# An antibody Fv against a Prunus transposable element protein

The target is a transposable element protein from Prunus, or possibly one domain of it.

Target (residues unprefixed): MEQSGSKTSHAEKPEKLKGTDFKRRFLDFKMVDSKPVVKQVEDLQKIIHEILAEGMKINESFQVAFLIEKLPQNWKEFKSYLKHKRKEMSMEDLIIRLRIKEDN

Starting Fv (heavy chain H: and light chain L:, each numbered sequentially): VH: EVQLVQSGGDLVQPGGSLRLSCAVSGFTVSSFGMTWVRQAPGRGLEWVSLIYDDGSIYYADSVKGRFTISRDNSKNTLYLQMNSLRVEDTAVYYCARGLGEYRLNQFLLYWGQGTLVTVSS VL: DIQMTQSPSALSASVGDRVTITCQASQDINKELNWYQQKPGKAPKLLIYDASYLRTGVPSRFSGGGSGTDFTFTISSLQPEDIATYYCHQGYSDRSTFGQGTKVELK

All structures and effects described here are computed, not measured, and real binding may differ.

Step 1. L:Y49M replaces a framework tyrosine that rests against I96 and hydrogen-bonds to R99. The variant is predicted to bind about as well as the starting design, which remains the baseline. Methionine keeps the I96 contact without the hydrogen bond, suggesting that nonpolar bulk matters more here than the hydroxyl. Elsewhere, H:D53 and H:E101 lose their salt bridges to R86, and H:E101 pairs with K85.

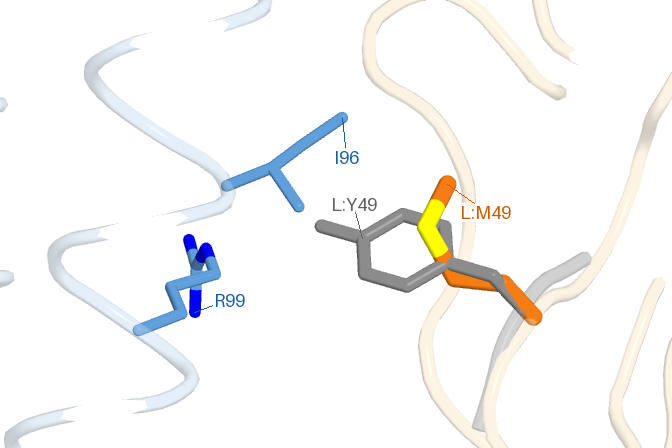
L:Y49M beside I96 and R99, with the old side chain in gray, the new one in orange and target residues in blue. Each close-up shows one of several predicted models, with close polar atoms joined by dashes; the description keeps to bonds found in a majority of the models.

Step 2. H:T28S/L:Y49D/L:R55T alters a CDR-H1 threonine hydrogen-bonded to E88, the tyrosine on I96 and R99, and a CDR-L2 arginine paired with E92. With these substitutions, the modelled binder appears to hold the target far less tightly, and the baseline stands. No reliable pose emerges. Placing a charge against I96 and removing the partner of E92 are both plausible causes, but neither is isolated.

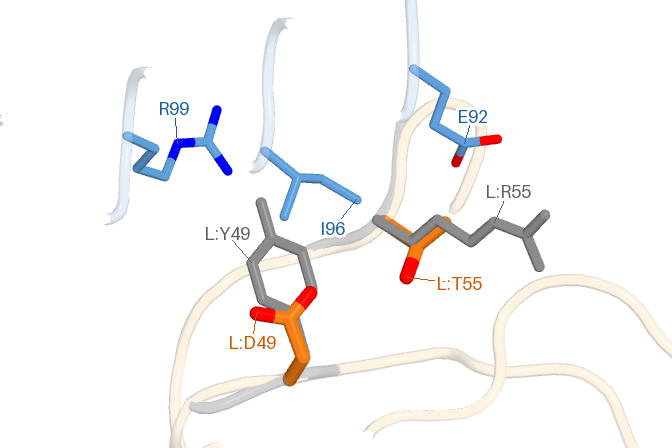
L:Y49D and L:R55T overlaid on the baseline pose, with E92, I96 and R99.

Step 3. H:Y102K/L:Y53H changes a CDR-H3 tyrosine with no steady target contact and a CDR-L2 tyrosine that lies against R99 and D103, hydrogen-bonding to the latter. In the computed complex, the variant binds more favorably and becomes the baseline. The smaller histidine keeps the R99 contact and the hydrogen bond, while H:K102 finds no steady partner. H:D53 and H:E101 trade R86 for K85, and H:S31 settles against E88. A similar shift toward K85 brought no gain in step 1, so the contacts do not clearly explain this result.

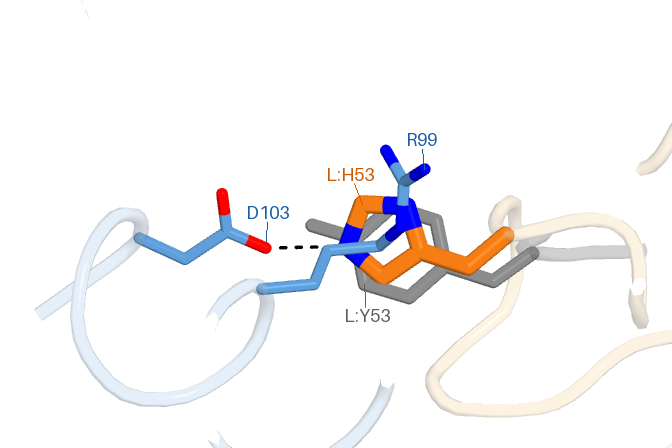
L:Y53H with R99 and D103.

Step 4. H:E101R/L:Y49L replaces a CDR-H3 glutamate that hydrogen-bonds to Y81 and pairs with K85 and R97, along with the tyrosine covering I96 and R99. The pair is predicted to weaken binding greatly and is dropped. The model cannot place the variant with confidence. An arginine between basic side chains would turn attraction into repulsion, which makes it the likelier cause, although leucine may contribute.

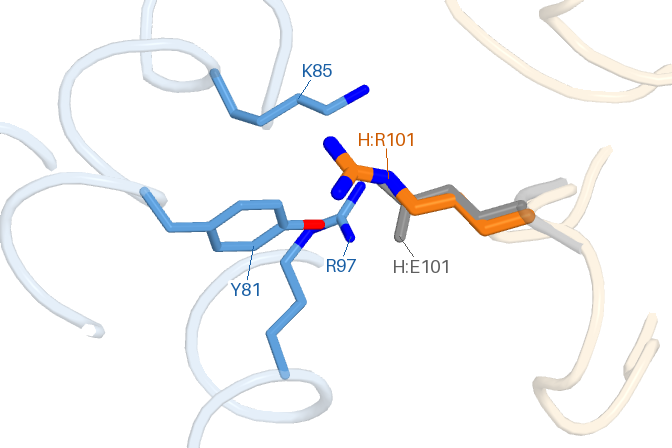
H:E101R superimposed on the baseline pose, among Y81, K85 and R97.

Step 5. H:L109I exchanges a CDR-H3 leucine lying against E92 and I96 for its isomer. The variant is essentially no different from the baseline in predicted binding and is not kept. Isoleucine touches the same residues, so this edge of the nonpolar patch seems to accept either shape. The backbone of L:L54 gains a hydrogen bond to R99, while H:D53 loses its salt bridge to K85.

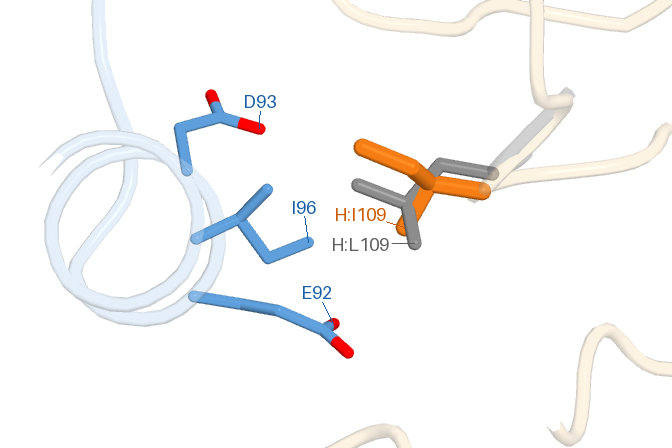
H:L109I near E92, D93 and I96.

Step 6. H:F32Y adds a hydroxyl to a CDR-H1 ring that rests on E88. With it, the modelled binder appears to hold the target just as tightly, and phenylalanine stays. Tyrosine preserves the packing and adds hydrogen bonds to D93 and the E88 backbone. These may only repay the cost of taking the polar groups out of water.

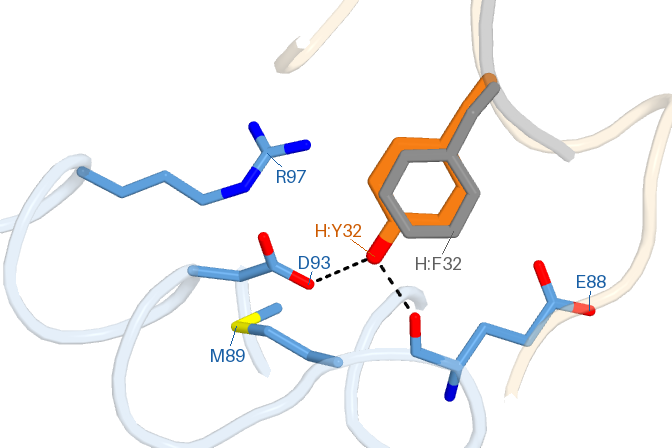
H:F32Y with E88, M89, D93 and R97.

Step 7. H:S31K puts a long basic side chain in place of a CDR-H1 serine that sits against E88. In the computed complex, the variant binds about as favorably as the baseline, which is retained. Lysine only grazes E88 and forms no salt bridge. A flexible side chain probably gains little from an opposite charge that is merely nearby.

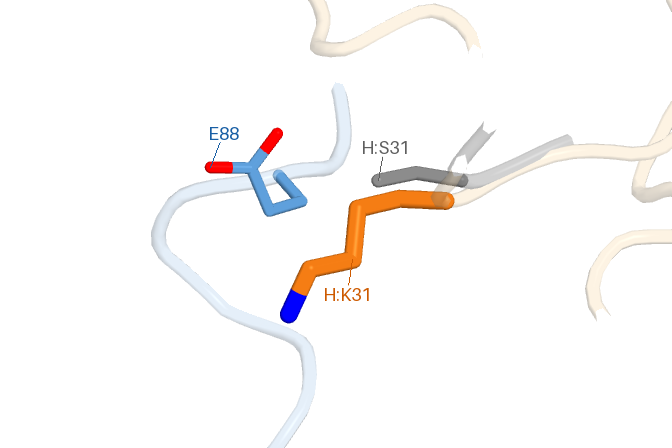
H:S31K next to E88.

Step 8. H:E101D/H:F107I/L:T56V shortens the acid that engages Y81, K85 and R97, replaces a CDR-H3 ring lying on I96 and I100, and changes a CDR-L2 threonine that skims E92. The combination is predicted to strengthen binding and becomes the baseline. Aspartate keeps the polar contacts and also packs against Y81 and R97. H:I107 retains I96, and L:V56 remains peripheral. H:L104 and H:N105 now reach I100, and the H:L99 backbone hydrogen-bonds to R97, though H:Y110 loses its bond to S90. CDR-H3 seems to fit more closely, but this step alone cannot credit any one substitution.

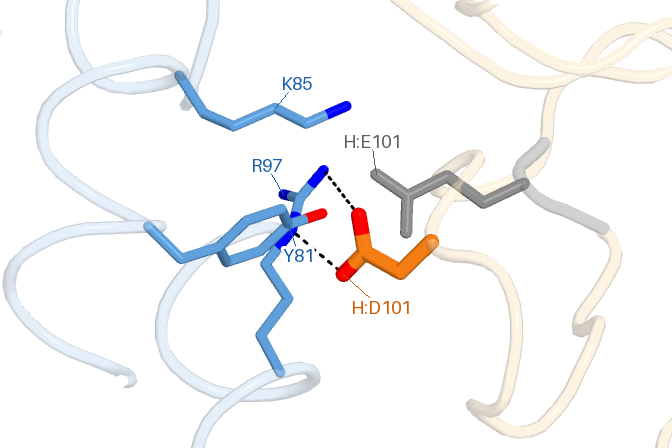
H:E101D with Y81, K85 and R97.

Step 9. H:F32V/L:L54E replaces the ring on E88 and a CDR-L2 leucine in marginal contact with R99. The variant is a weaker predicted binder than the baseline and is set aside. Valine leaves E88 and only brushes K85 and R97, while glutamate makes no salt bridge to R99. H:D101 loses its hydrogen bond to Y81, H:I107 leaves I96, and H:R97 comes close to the like charge of the target's R97. Since tyrosine is tolerated at H:32, a ring there may help position the interface, although the glutamate could share the blame.

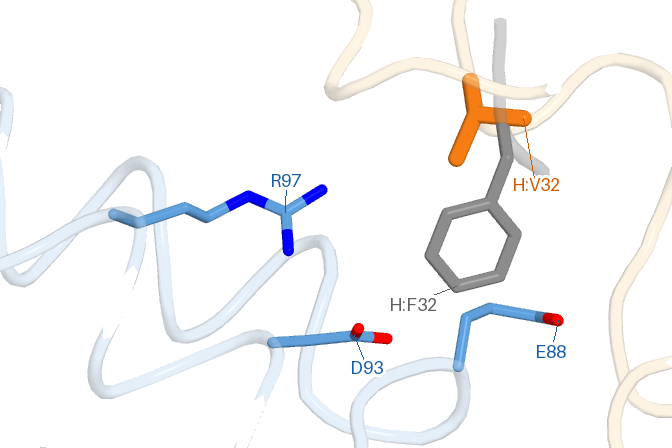
H:F32V with E88, D93 and R97.

Step 10. H:L99D introduces an acid at a CDR-H3 leucine that packs against D93 and R97 and hydrogen-bonds to R97 through its backbone. With this substitution, the modelled binder appears to hold the target less tightly, so leucine stays. Aspartate forms a salt bridge to R97, but the packing and backbone bond disappear. H:L104 and H:N105 also leave I100. The ion pair apparently cannot replace a snug nonpolar fit, and nearby D93 may repel the new charge.

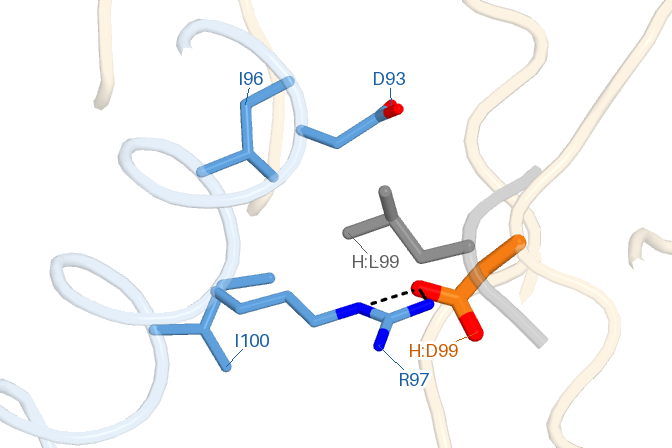
H:L99D amid D93, I96, R97 and I100.

Step 11. H:S31T/H:R97N/H:D101S changes the serine beside E88, the CDR-H3 arginine paired with D93, and the aspartate engaging Y81, K85 and R97. In the calculations, the variant binds far less favorably, and the baseline is unchanged. No dependable pose is found. Because H:31 tolerates even lysine, the likelier cause is the loss of the CDR-H3 charges, whose separate effects are unresolved here.

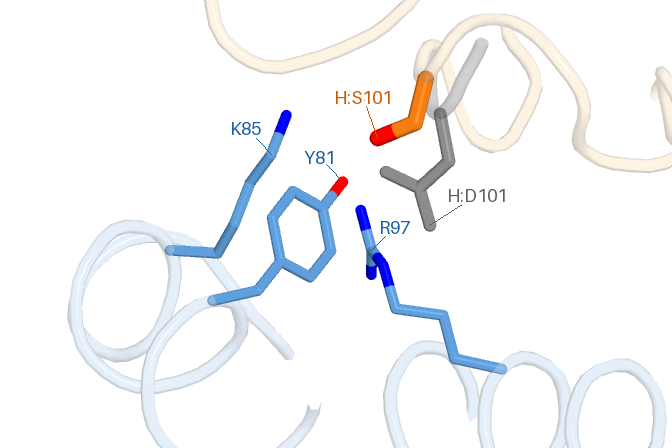
H:D101S laid over the baseline pose, with Y81, K85 and R97.

Step 12. L:Y49S/L:D50T/L:V56D replaces the tyrosine spanning I96, R99 and I100, a CDR-L2 aspartate against I100 and the like-charged D103, and the valine at the fringe of E92. The set is predicted to weaken binding sharply and is discarded. Its pose is too uncertain to read. Serine is probably too small to cover the isoleucines, and L:D56 brings an acid near E92. These costs could outweigh any relief of repulsion at D103.

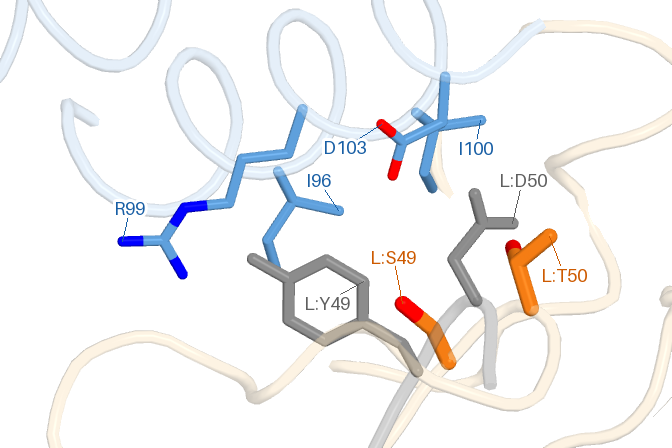
L:D50T and L:Y49S with I96, R99, I100 and D103.

Step 13. H:G33Q adds a side chain at a CDR-H1 glycine that has no steady target contact. The variant is a stronger predicted binder and becomes the baseline. Glutamine makes no steady contact either, but H:L104 gains packing against K101 and N104, while L:N30 loses a hydrogen bond to N104. The effect is presumably indirect, perhaps through support of the neighboring CDR-H3 loop.

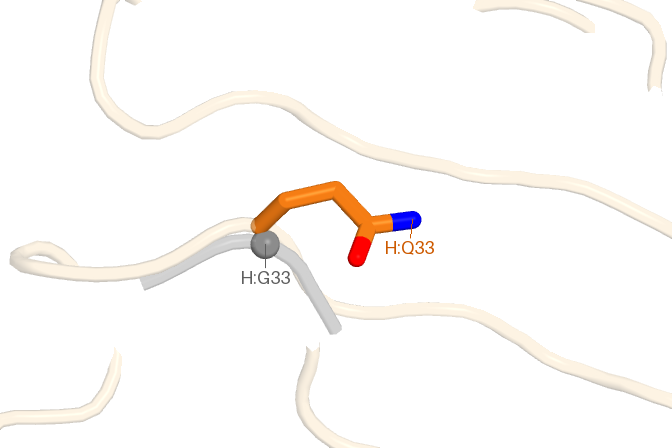
H:G33Q, with no target residue near enough to be drawn.

Step 14. H:F32D/H:D101P replaces the ring on E88 and the aspartate that now binds Y81 and R97. With both substitutions, the modelled binder appears to hold the target much less tightly, and neither is kept. H:D32 pairs with K85 and R97, and proline lies against F78 and Y81. However, the polar contacts of H:101 vanish, and H:L99 loses its packing and backbone bond to R97. Moving the acid to another loop does not seem to compensate, and proline may also distort CDR-H3.

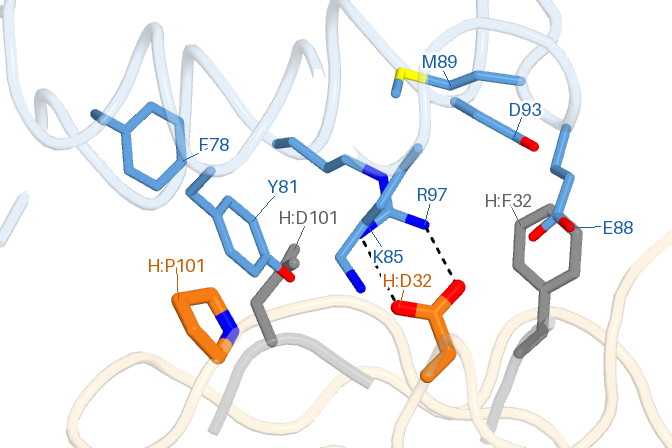
H:D101P and H:F32D with F78, Y81, K85, E88, D93 and R97.

Step 15. H:D101E restores the original glutamate at the position that contacts Y81 and R97. In the computed complex, the variant binds less favorably, so aspartate remains. The hydrogen bond and salt bridge survive, but packing on R97 is lost, and H:L104 comes away from F78, I100 and K101. The extra methylene probably holds the loop farther from the target. This isolated reversal supports a contribution from aspartate in step 8.

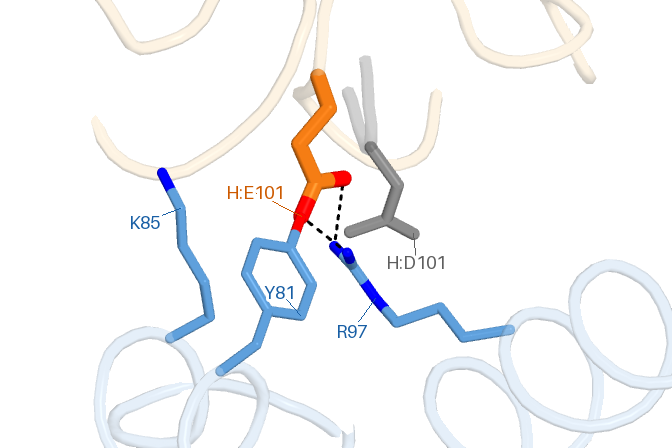
H:D101E with Y81, K85 and R97.

Step 16. H:R97W replaces the arginine paired with D93 by a bulky, neutral ring. It is predicted to weaken binding greatly and is not adopted. The model finds no convincing pose. Tryptophan cannot form the salt bridge and may also crowd the base of CDR-H3. Together with step 11, this suggests that a positive charge is needed here.

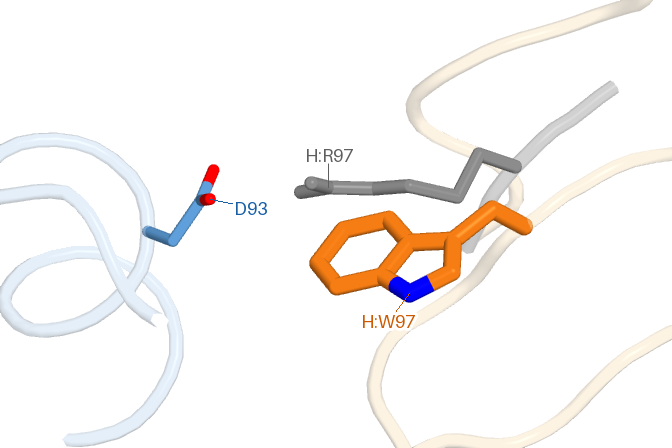
H:R97W beside D93.

The best design is the baseline from step 13, carrying H:G33Q/H:E101D/H:Y102K/H:F107I/L:Y53H/L:T56V. It is predicted to bind far better than the starting design, with a confidently modelled interface.

Final sequence: VH: EVQLVQSGGDLVQPGGSLRLSCAVSGFTVSSFQMTWVRQAPGRGLEWVSLIYDDGSIYYADSVKGRFTISRDNSKNTLYLQMNSLRVEDTAVYYCARGLGDKRLNQILLYWGQGTLVTVSS VL: DIQMTQSPSALSASVGDRVTITCQASQDINKELNWYQQKPGKAPKLLIYDASHLRVGVPSRFSGGGSGTDFTFTISSLQPEDIATYYCHQGYSDRSTFGQGTKVELK

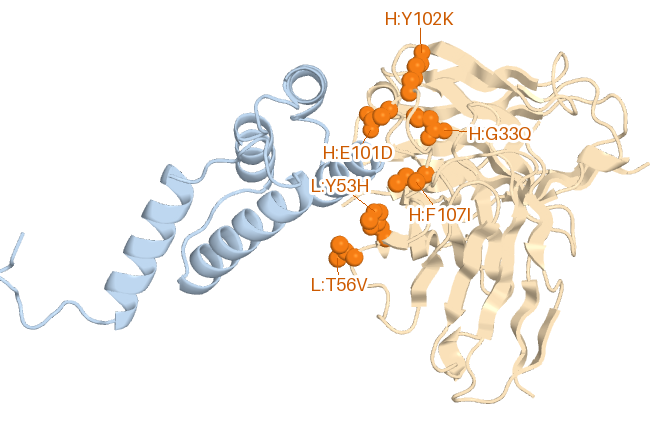
The final complex, with the target in pale blue, the binder in pale orange and side chains that differ from the start as orange spheres.

The predictions favor a binder that covers the target's helical I96 and I100 with nonpolar side chains and matches the charges around them. H:L99, H:L104, H:I107, H:L109 and L:Y49 provide the cover, with methionine tolerated at L:49 and isoleucine at H:109. The clearest preferences are for arginine at H:97 facing D93, a short acid at H:101 facing Y81 and R97, and leucine over aspartate at H:99. Glutamine is favored over glycine at H:33, despite making no steady contact.

Around this core, the favored design keeps an aromatic ring at H:32 and a hydrogen-bonding H:T28 at E88, H:D53 at K85, L:R55 at E92, and L:H53 at R99 and D103, although their individual importance is less certain. The predictions argue against removing the complementary CDR-H3 charges, lengthening the acid at H:101 or trading close packing for a new salt bridge. Small polar residues at L:49 also look unfavorable, though they appear only alongside other substitutions.